# Fitting a minibinder to an iron-sulfur cluster assembly accessory protein

The surface this binder covers is a run of exposed strands and an adjacent helix, where aromatic and aliphatic side chains mingle with charged ones. It belongs to a bacterial iron-sulfur cluster assembly accessory protein, possibly just one domain of it. Every structure and every change in binding described here comes from computation, not from experiment.

Target sequence: MITVTPEAQDKVLEFMKQTTEPCQGLRVRARKLGHHTFAYDLTLVLENEPTDNDVVAELDKIKVFVDPQSAEYLEGTTIEFVTDERGSGFKIDNPQAKVKWDDPVSQKVQDVLDEKVAPALASHGGWVELVQVDGDTAVVQLGGGCQGCGMASVTLTDGIQKAILDAVPEIKRVADATDHAGGENPYYTG

Starting binder, 93 residues long: SMLDILRQYKELPISHDGEEEIFAPDGESEDSNTLTYTNDDGDTVYTITVDDDDPDNLVDVTDADGNTYRYFLVPLYLPNGRISATLFRIEKQ

This is the structural model for those sequences.
């Protein structure tokens, strides 16, 4: 079930009025990039496009069409329309992109990643996920355009390590998942 | 700015009539409001031009055949501070 705020629905209607081809509503897609990292896409659905296999949400002002796989990834997602100094756009709040760990140390590391590390990486087109805490080692996975910034994997891992070690005394080092052999993640459940 | 967002992404999915294309900006900007995208052979595939009057919202995409289409380029603000974008193709009014 996807929520689209009234303001976001109004904006979608505004976009639909600016096409010459009749539109049925909004398509929302999600593709899984990592365990809790997704790519998203919003498009307008033309009246003549087939929708027979879609999950349909009939909202107050628009219909939303979601393929079955995306519907699984988008459960509980809210779409807003926001304006800030960077411009106007849709904000996607997906509860499945938020990670919950049963282990308290793992959760402390996750909180540091969410609050300090992920925003810094995002400004350069990158993302990070906590794979596991193995003893006193936090194992992370990096993705996106992090290497396009000219940073080597080791240097980036050292920066992440400093942020985590400063905040989580139980952790002594951080490792890239590519270098950390054999780890399962038994406590990572969406 | 919209050009700053486009420069940050190595790939930008754009849907055309139900088919998704990925732009990989590996060319150089010829001026402050235009980016070019090239294929593996070095040929220009697309040119994206930001509208001078509405640079935060409107772009023109010109394909290799010289056809130009106007889009709203709309930022997507994602979980964990990530930013992406999508394009809504529009026709002249």
């Amino acid at each position: 079930m996807i929520t689209v705020t009234p303001e976001a629905q109004d904006k979608v209607l505004e976009f639909m009025k600016q096409t010459t081809e009749p539109c049925q509503g909004l398509r929302v897609r999600a593709r899984k990039l990592g365990h809790h990292t997704f790519a998203y896409d919003l498009t307008l659905v033309l009246e003549n496009e087939p929708t027979d296999n879609d999950v349909v949400a009939e909202l107050d002002k628009i219909k939303v069409f979601v393929d079955p796989q995306s519907a699984e990834y988008l459960e509980g997602t809210t779409i807003e329309f926001v304006t800030d100094e960077r411009g106007s756009g849709f904000k996607i709040d997906n509860p499945q992109a938020k990670v919950k760990w049963d282990d308290p140390v793992s959760q402390k590391v996750q909180d540091v990643l969410d609050e300090k590390v992920a925003p810094a990486l995002a400004s350069h087109g990158g993302w990070v996920e906590l794979v596991q805490v193995d003893g006193d080692t936090a194992v992370v996975q990096l993705g996106g355009g992090c290497q396009g910034c000219g940073m080597a994997s080791v240097t980036l891992t050292d920066g992440i390590q400093k942020a985590i070690l400063d905040a989580v005394p139980e952790i002594k080092r951080v490792a890239d998942a590519t270098d950390h052999a054999g780890g399962e993640n038994p406590y990572y459940t969406g | 700015s919209m050009l700053d967002i486009l420069r940050q992404y190595k790939e930008l999915p754009i849907s055309h009539d139900g088919e998704e294309e990925i732009f990989a900006p590996d060319g150089e900007s010829e001026d402050s409001n235009t980016l070019t995208y090239t294929n593996d052979d070095g040929d220009t595939v697309y040119t994206i031009t930001v509208d001078d009057d509405d640079p935060d919202n409107l772009v023109d995409v010109t394909d290799a055949d010289g056809n130009t289409y106007r889009y709203f380029l709309v930022p997507l603000y994602l979980p964990n501070g990530r930013i992406s974008a999508t394009l809504f193709r529009i026709e002249k009014q």

In the starting model, the binder's sixth strand pairs with the target's backbone at Phe90 and Ile92, while its seventh lies against target residues 41 to 44. Each candidate carries substitutions in the binder and is compared with the template, the best design up to that point.

## 1. Leu76 to Glu and Glu91 to Arg

Binder Leu76, in the sixth strand, rests against the target's Leu42 and Phe90, while Glu91, in a loop, grazes the target's Gln18 and Thr20. What happens when they become Glu and Arg?

Predicted affinity decreases sharply, and the candidate cannot be placed reliably on the target. Burying a carboxylate among hydrophobic side chains is the likelier cause, although the two substitutions are not separated. The template stays.

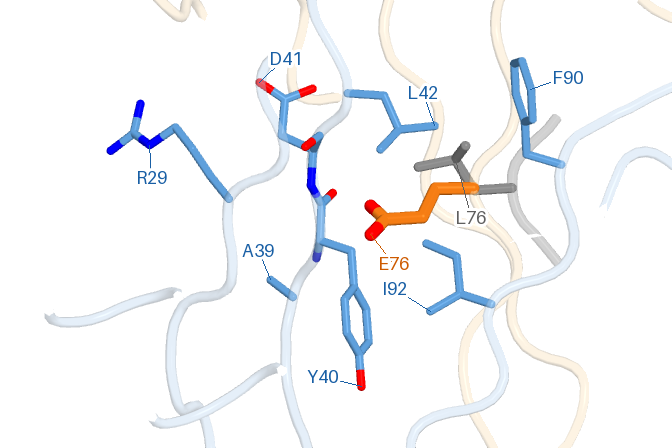
Leu76 to Glu, laid onto the earlier design's pose near target Leu42 and Phe90, with the old side chain gray, the new one orange and target residues blue. Only one of the repeated predictions is pictured each time, with dashes for its possible hydrogen bonds; some don't hold up in repeat predictions, and the text doesn't count them.

## 2. Leu76 to Trp and Tyr77 to Val

Next to Leu76 and its hydrophobic partners, binder Tyr77 touches the target's Val82, Arg86, Gly89 and Lys91 and makes the backbone hydrogen bonds to Phe90 and Ile92. How does the strand fare with Trp at 76 and Val at 77?

The pair is predicted to be severely damaging, again leaving no trustworthy binding arrangement. Tryptophan may be too bulky for the leucine's space, or valine may cover too little of the tyrosine's. Neither is kept.

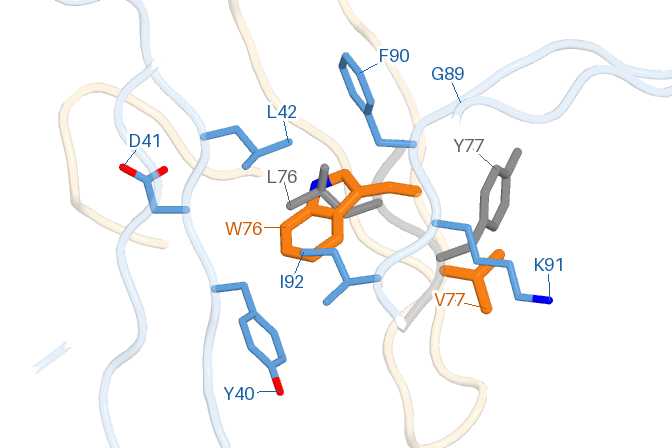
Leu76 to Trp and Tyr77 to Val, with target Leu42, Phe90, Lys91 and Ile92.

## 3. Glu91 to Asp

Binder Glu91 only brushes the target's Gln18 and Thr20. Does shortening it to Asp matter?

The substitution is predicted to be tolerated, with no real gain, so the template is unchanged. Aspartate keeps the charge and the same faint contacts, suggesting that little depends on this side chain's reach.

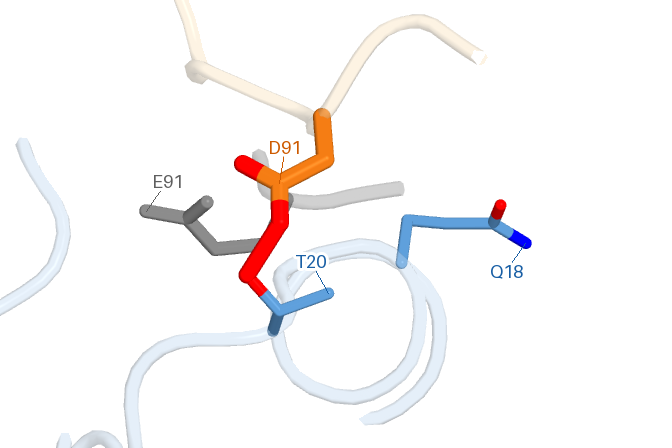
Glu91 to Asp beside target Gln18 and Thr20.

## 4. Pro75 to Leu

Binder Pro75, in the sixth strand, sits against the target's Ser88 and Gly89 and shares a backbone hydrogen bond with Phe90. What does Leu do in its place?

Predicted affinity increases, and this candidate becomes the template. Leu75 keeps the hydrogen bond but gives up the contacts with Ser88 and Gly89. The pose shifts: binder Tyr9 meets target Ser123, and binder Ile90 forms a backbone hydrogen bond with target Thr20. Proline restricts the backbone and lacks an amide hydrogen, so its removal plausibly lets the strand settle better.

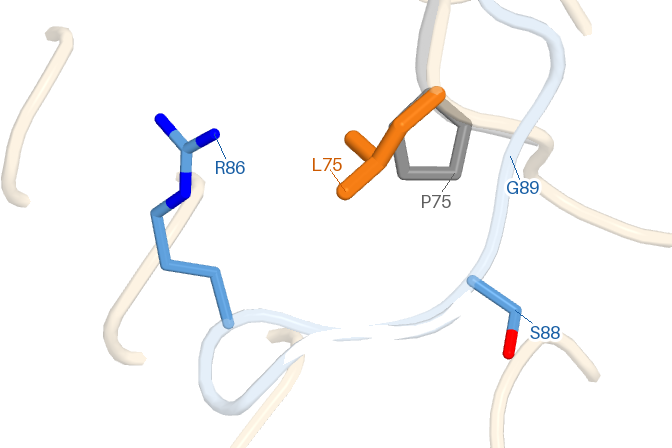
Pro75 to Leu near target Arg86, Ser88 and Gly89.

## 5. Ser15 to Arg and Leu75 to Trp

Binder Ser15, in the first strand, lightly touches the target's Asp41, and Leu75 holds Phe90 through its backbone. Are the larger Arg and Trp an improvement?

Predicted affinity hardly moves, and the template stays. Arg15 forms a salt bridge with Asp41 but also approaches the target's positive Arg29, which may cancel the benefit. Trp75 keeps the same backbone bond. Elsewhere, binder Phe88 loses contact with target Phe90, and the backbone bond from binder Ile90 to target Thr20 disappears.

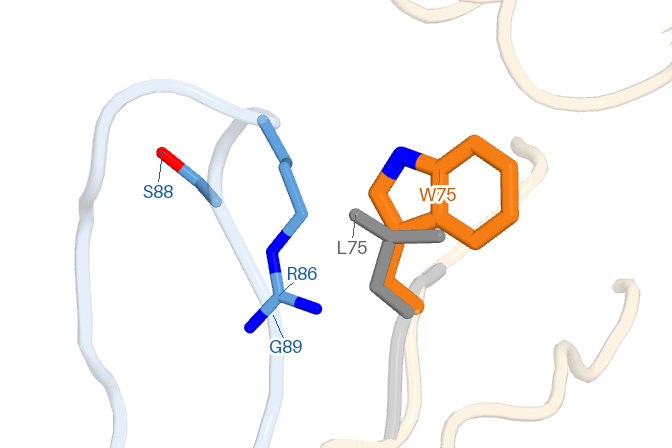
Leu75 to Trp near target Arg86, Ser88 and Gly89.

## 6. Leu78 to Val and Ser84 to Gly

Binder Leu78 lies against the target's Tyr40 and Ile92, and Ser84, in the seventh strand, just reaches Tyr40. What follows from trimming them to Val and Gly?

Together they are predicted to be damaging, and both are discarded. Val78 still meets Tyr40 but no longer Ile92, and Gly84 has no lasting contact. Thinner hydrophobic packing could explain the decrease, as could glycine's tendency to loosen a strand.

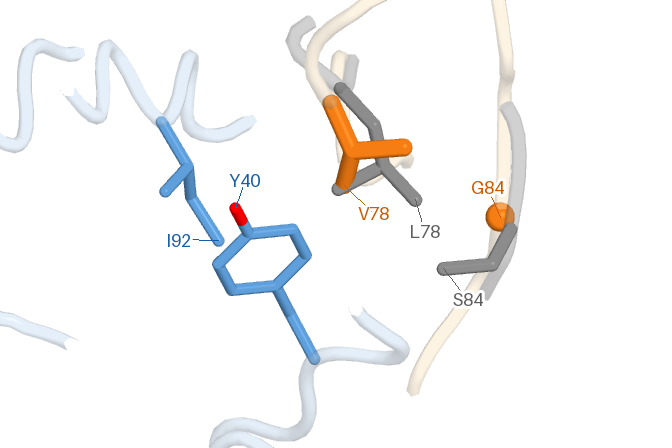
Leu78 to Val and Ser84 to Gly, with target Tyr40 and Ile92.

## 7. Glu21 to Arg and Asn80 to Leu

Binder Glu21, in the second strand, has no regular partner on the target, while Asn80, in a loop, skims the target's Ala97, Asp114 and Ala118. How do Arg21 and Leu80 compare?

This combination is predicted to be advantageous, and both enter the template. Leu80 settles against Asp114 and Ala118 on a target helix, while Arg21 remains unengaged and binder Tyr77 loses a hydrogen bond to target Gly87. Added nonpolar contact is a reasonable explanation, but the charge reversal at 21 may also contribute.

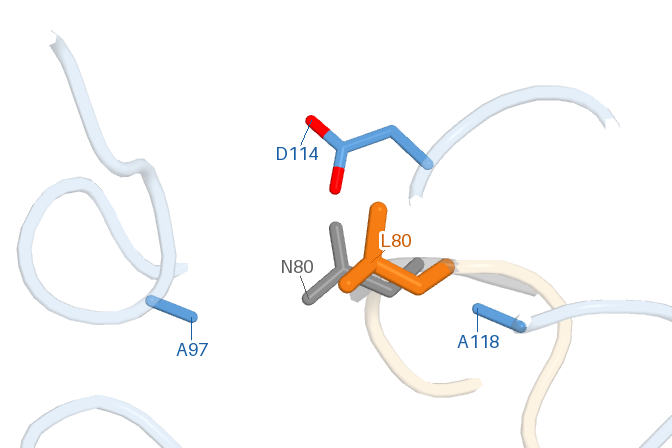
Asn80 to Leu with target Ala97, Asp114 and Ala118.

## 8. Ala24 to Arg

Binder Ala24, also in the second strand, makes no sustained contact with the target. Does a long, charged Arg change anything?

Predicted affinity stays level, and Ala is retained. Arg24 finds no partner either, which probably explains the indifference. Elsewhere, binder Met2 gains a backbone hydrogen bond with target Arg86, and binder Ser15 loses contact with target Asp41.

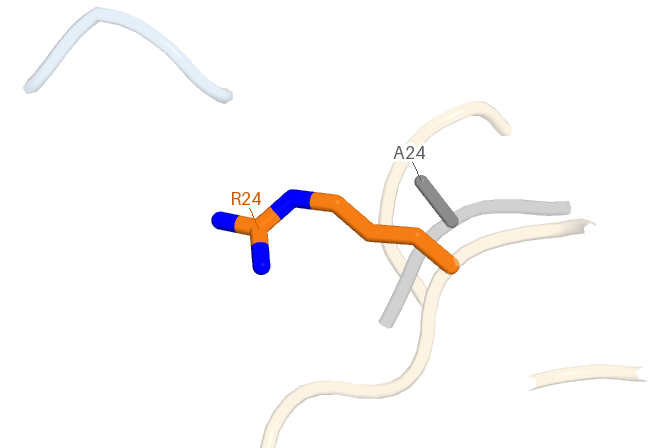
Ala24 to Arg, with no target residue close enough to draw.

## 9. Asn67 to Glu

Binder Asn67 belongs to the sixth strand but is not in steady contact with the target. What is the effect of Glu here?

It is predicted to be tolerated, without displacing the template. Glu67 likewise stays clear of the target. Binder Glu11 and Pro13 pick up contacts with target His124 and Gly125, respectively, to no evident benefit.

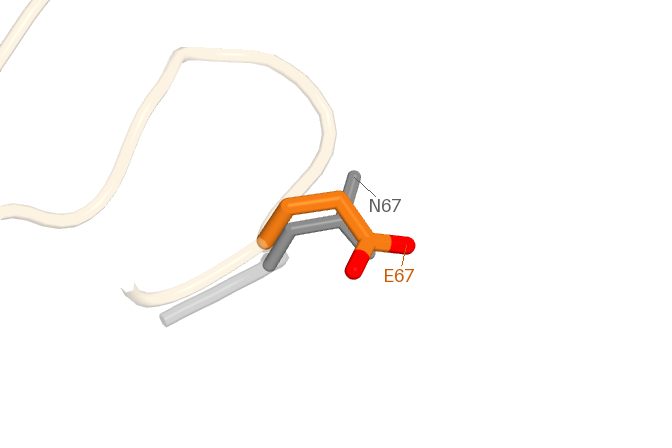
Asn67 to Glu, with no target residue within drawing range.

## 10. Gly18 to Asp and Leu76 to Arg

Binder Gly18, in a loop, passes close to the target's Arg29 and Asp41, and Leu76 still leans on Leu42 and Phe90. What do Asp18 and Arg76 bring?

Predicted affinity decreases steeply, with no dependable pose, and the template stands. Glu, Trp and Arg at 76 have now each accompanied a collapse, suggesting a snug hydrophobic site that rejects both charge and bulk. Each came with a second substitution, however, and here Asp18 could be repelled by target Asp41.

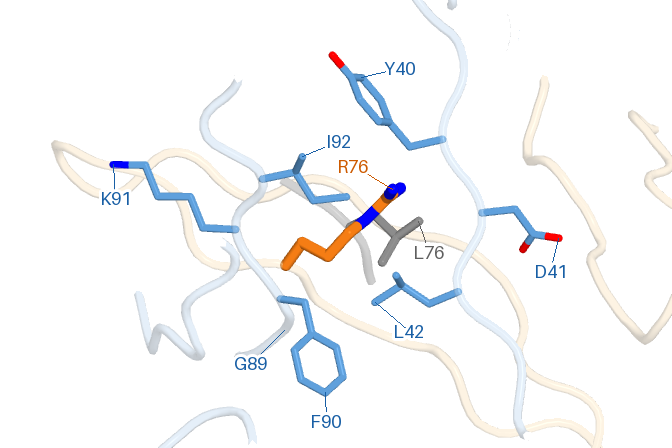
Leu76 to Arg, laid onto the earlier design's pose near target Leu42, Phe90 and Ile92.

## 11. Tyr77 to Leu

In the current template, binder Tyr77 touches the target's Val82, Gly89 and Lys91 and pairs with the backbone of Phe90 and Ile92. Does its aromatic ring matter?

Leucine is predicted to be tolerated, though it offers no clear gain and is not adopted here. It keeps the backbone bonds and contacts Arg86, Gly89 and Lys91, so the ring appears dispensable.

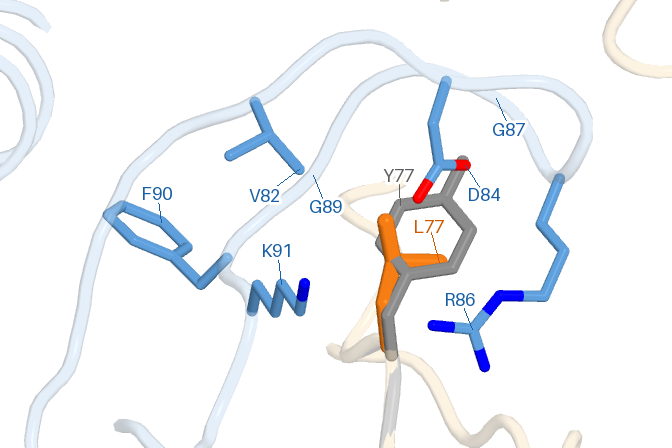
Tyr77 to Leu among target Val82, Arg86, Gly89 and Lys91.

## 12. Tyr77 to Leu and Phe88 to Met

Binder Tyr77 has the contacts just described, and Phe88, in the seventh strand, nestles against the target's Phe15, Leu42, Thr43 and Leu44. What if Leu77 comes together with Met88?

Predicted affinity increases, and the template takes both. Leu77 keeps its backbone bonds and touches Lys91, while Met88 retains Phe15, Thr43 and Leu44. Binder Pro13, Gly18 and Glu20 gain contacts with target Gly125, Asp41 and Ala39, respectively, although binder Leu76 parts from target Phe90.

Since Leu77 alone made little difference, the gain points to Met88, at least alongside Leu77. Its flexible side chain may let the surfaces fit together more easily than a rigid ring does.

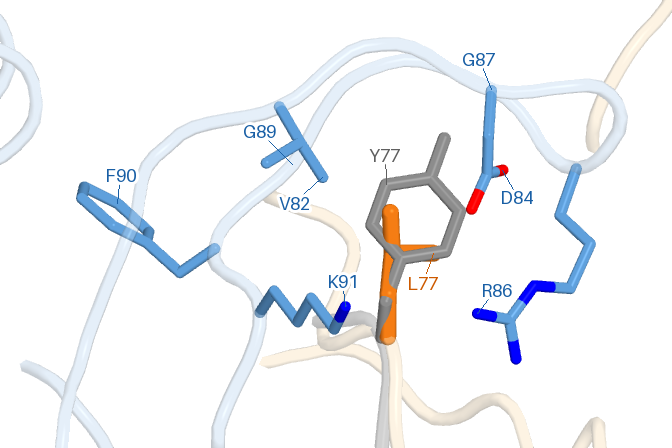
Tyr77 to Leu, as it sits in this candidate, near target Gly89, Phe90 and Lys91.

## 13. Glu11 to Ile and Asp56 to Pro

Binder Glu11 lightly contacts the target's His124, Gly125, Gly145, Gln147 and Gly148, and Asp56 grazes the target's Gln18. How do Ile11 and Pro56 fare in these loop positions?

The pair is predicted to be neutral and is not carried forward. Ile11 only brushes His124, Gly125 and Gly145, and Pro56 has no persistent contact. Both positions seem too peripheral to matter much.

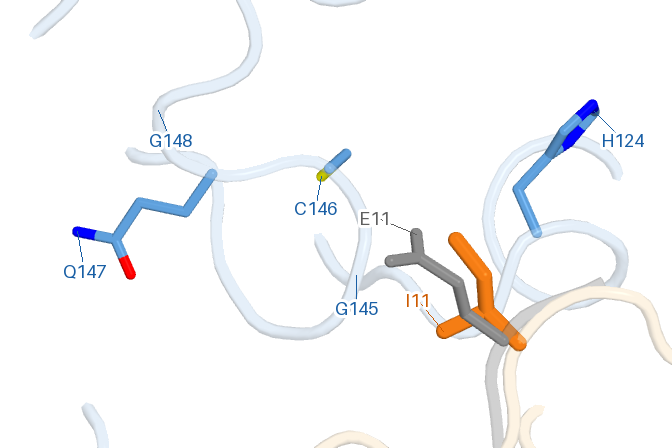
Glu11 to Ile near target His124, Gly145, Gln147 and Gly148.

## 14. Leu75 to Gln and Lys92 to Asn

Binder Leu75 bonds to the backbone of target Phe90, and Lys92, in the terminal loop, rests against target Glu21. Does it matter if they become Gln and Asn?

Predicted affinity is essentially unchanged, as is the template. Both contacts survive, and binder Tyr9 gains one with target Ser123. Leu, Trp and Gln behave similarly at 75, supporting the idea that the earlier gain came from removing proline.

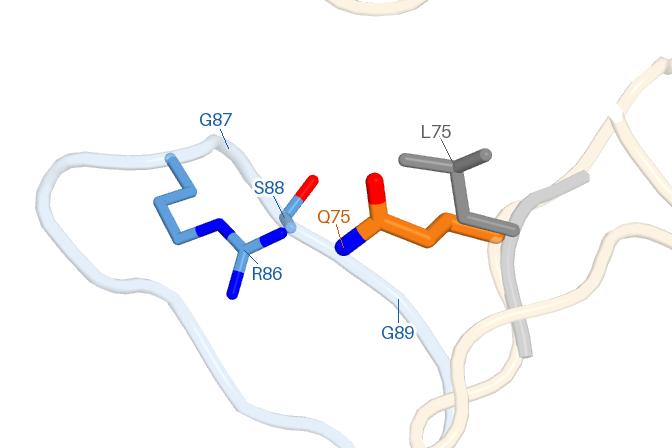
Leu75 to Gln near target Arg86, Ser88 and Gly89.

## 15. Asp56 to Ser

Binder Asp56 makes only a glancing contact with the target's Gln18. What does a small, uncharged Ser do?

The substitution is predicted to be tolerated, and the template keeps Asp. Ser56, like Pro56, drops that contact at no apparent cost, so it probably contributes little.

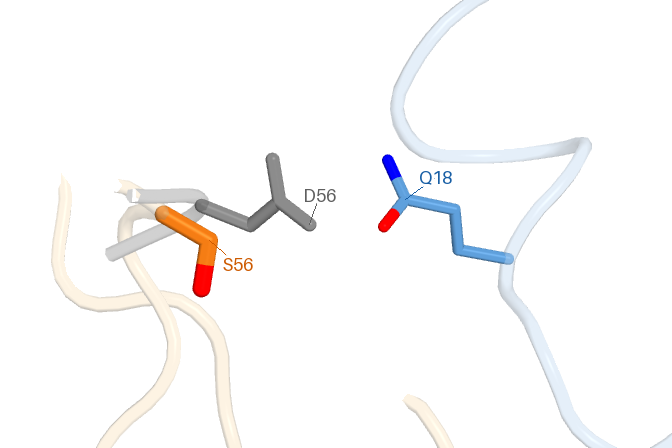
Asp56 to Ser near target Gln18.

## What this target wants from a binder

The best design is candidate 12, which carries Glu21 to Arg, Pro75 to Leu, Tyr77 to Leu, Asn80 to Leu and Phe88 to Met. Its modelled interface is confident, and its predicted affinity is far above that of the starting binder.

Final sequence: SMLDILRQYKELPISHDGEERIFAPDGESEDSNTLTYTNDDGDTVYTITVDDDDPDNLVDVTDADGNTYRYFLVLLLLPLGRISATLMRIEKQ

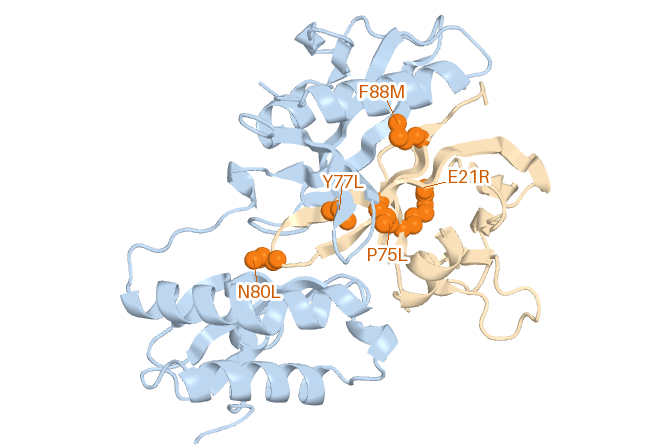
The whole final complex, with the target pale blue, the binder pale orange and side chains that differ from the start as orange spheres.

The predictions favor a binder strand that pairs with the target's backbone at Phe90 and Ile92, through binder positions 75 and 77. Position 75 accepts varied side chains but does less well with proline, and 77 accepts Tyr or Leu. Leucines at 76 and 78 cover the target's Tyr40, Leu42 and Ile92, while binder Phe72 and Val74, never varied, cover target Phe15.

In the neighboring strand, the models favor flexible, hydrophobic Met88 against target Phe15, Thr43 and Leu44, with binder Thr86 hydrogen bonding to target Asp41 and Leu42. Leu80 against the helix at target Asp114 is also favored, though only tested together with Arg21. Binder positions 11, 24, 56 and 67 appear permissive.

On the evidence of paired substitutions, the predictions argue against charge or great bulk at binder position 76, and against trimming positions 78 and 84 together.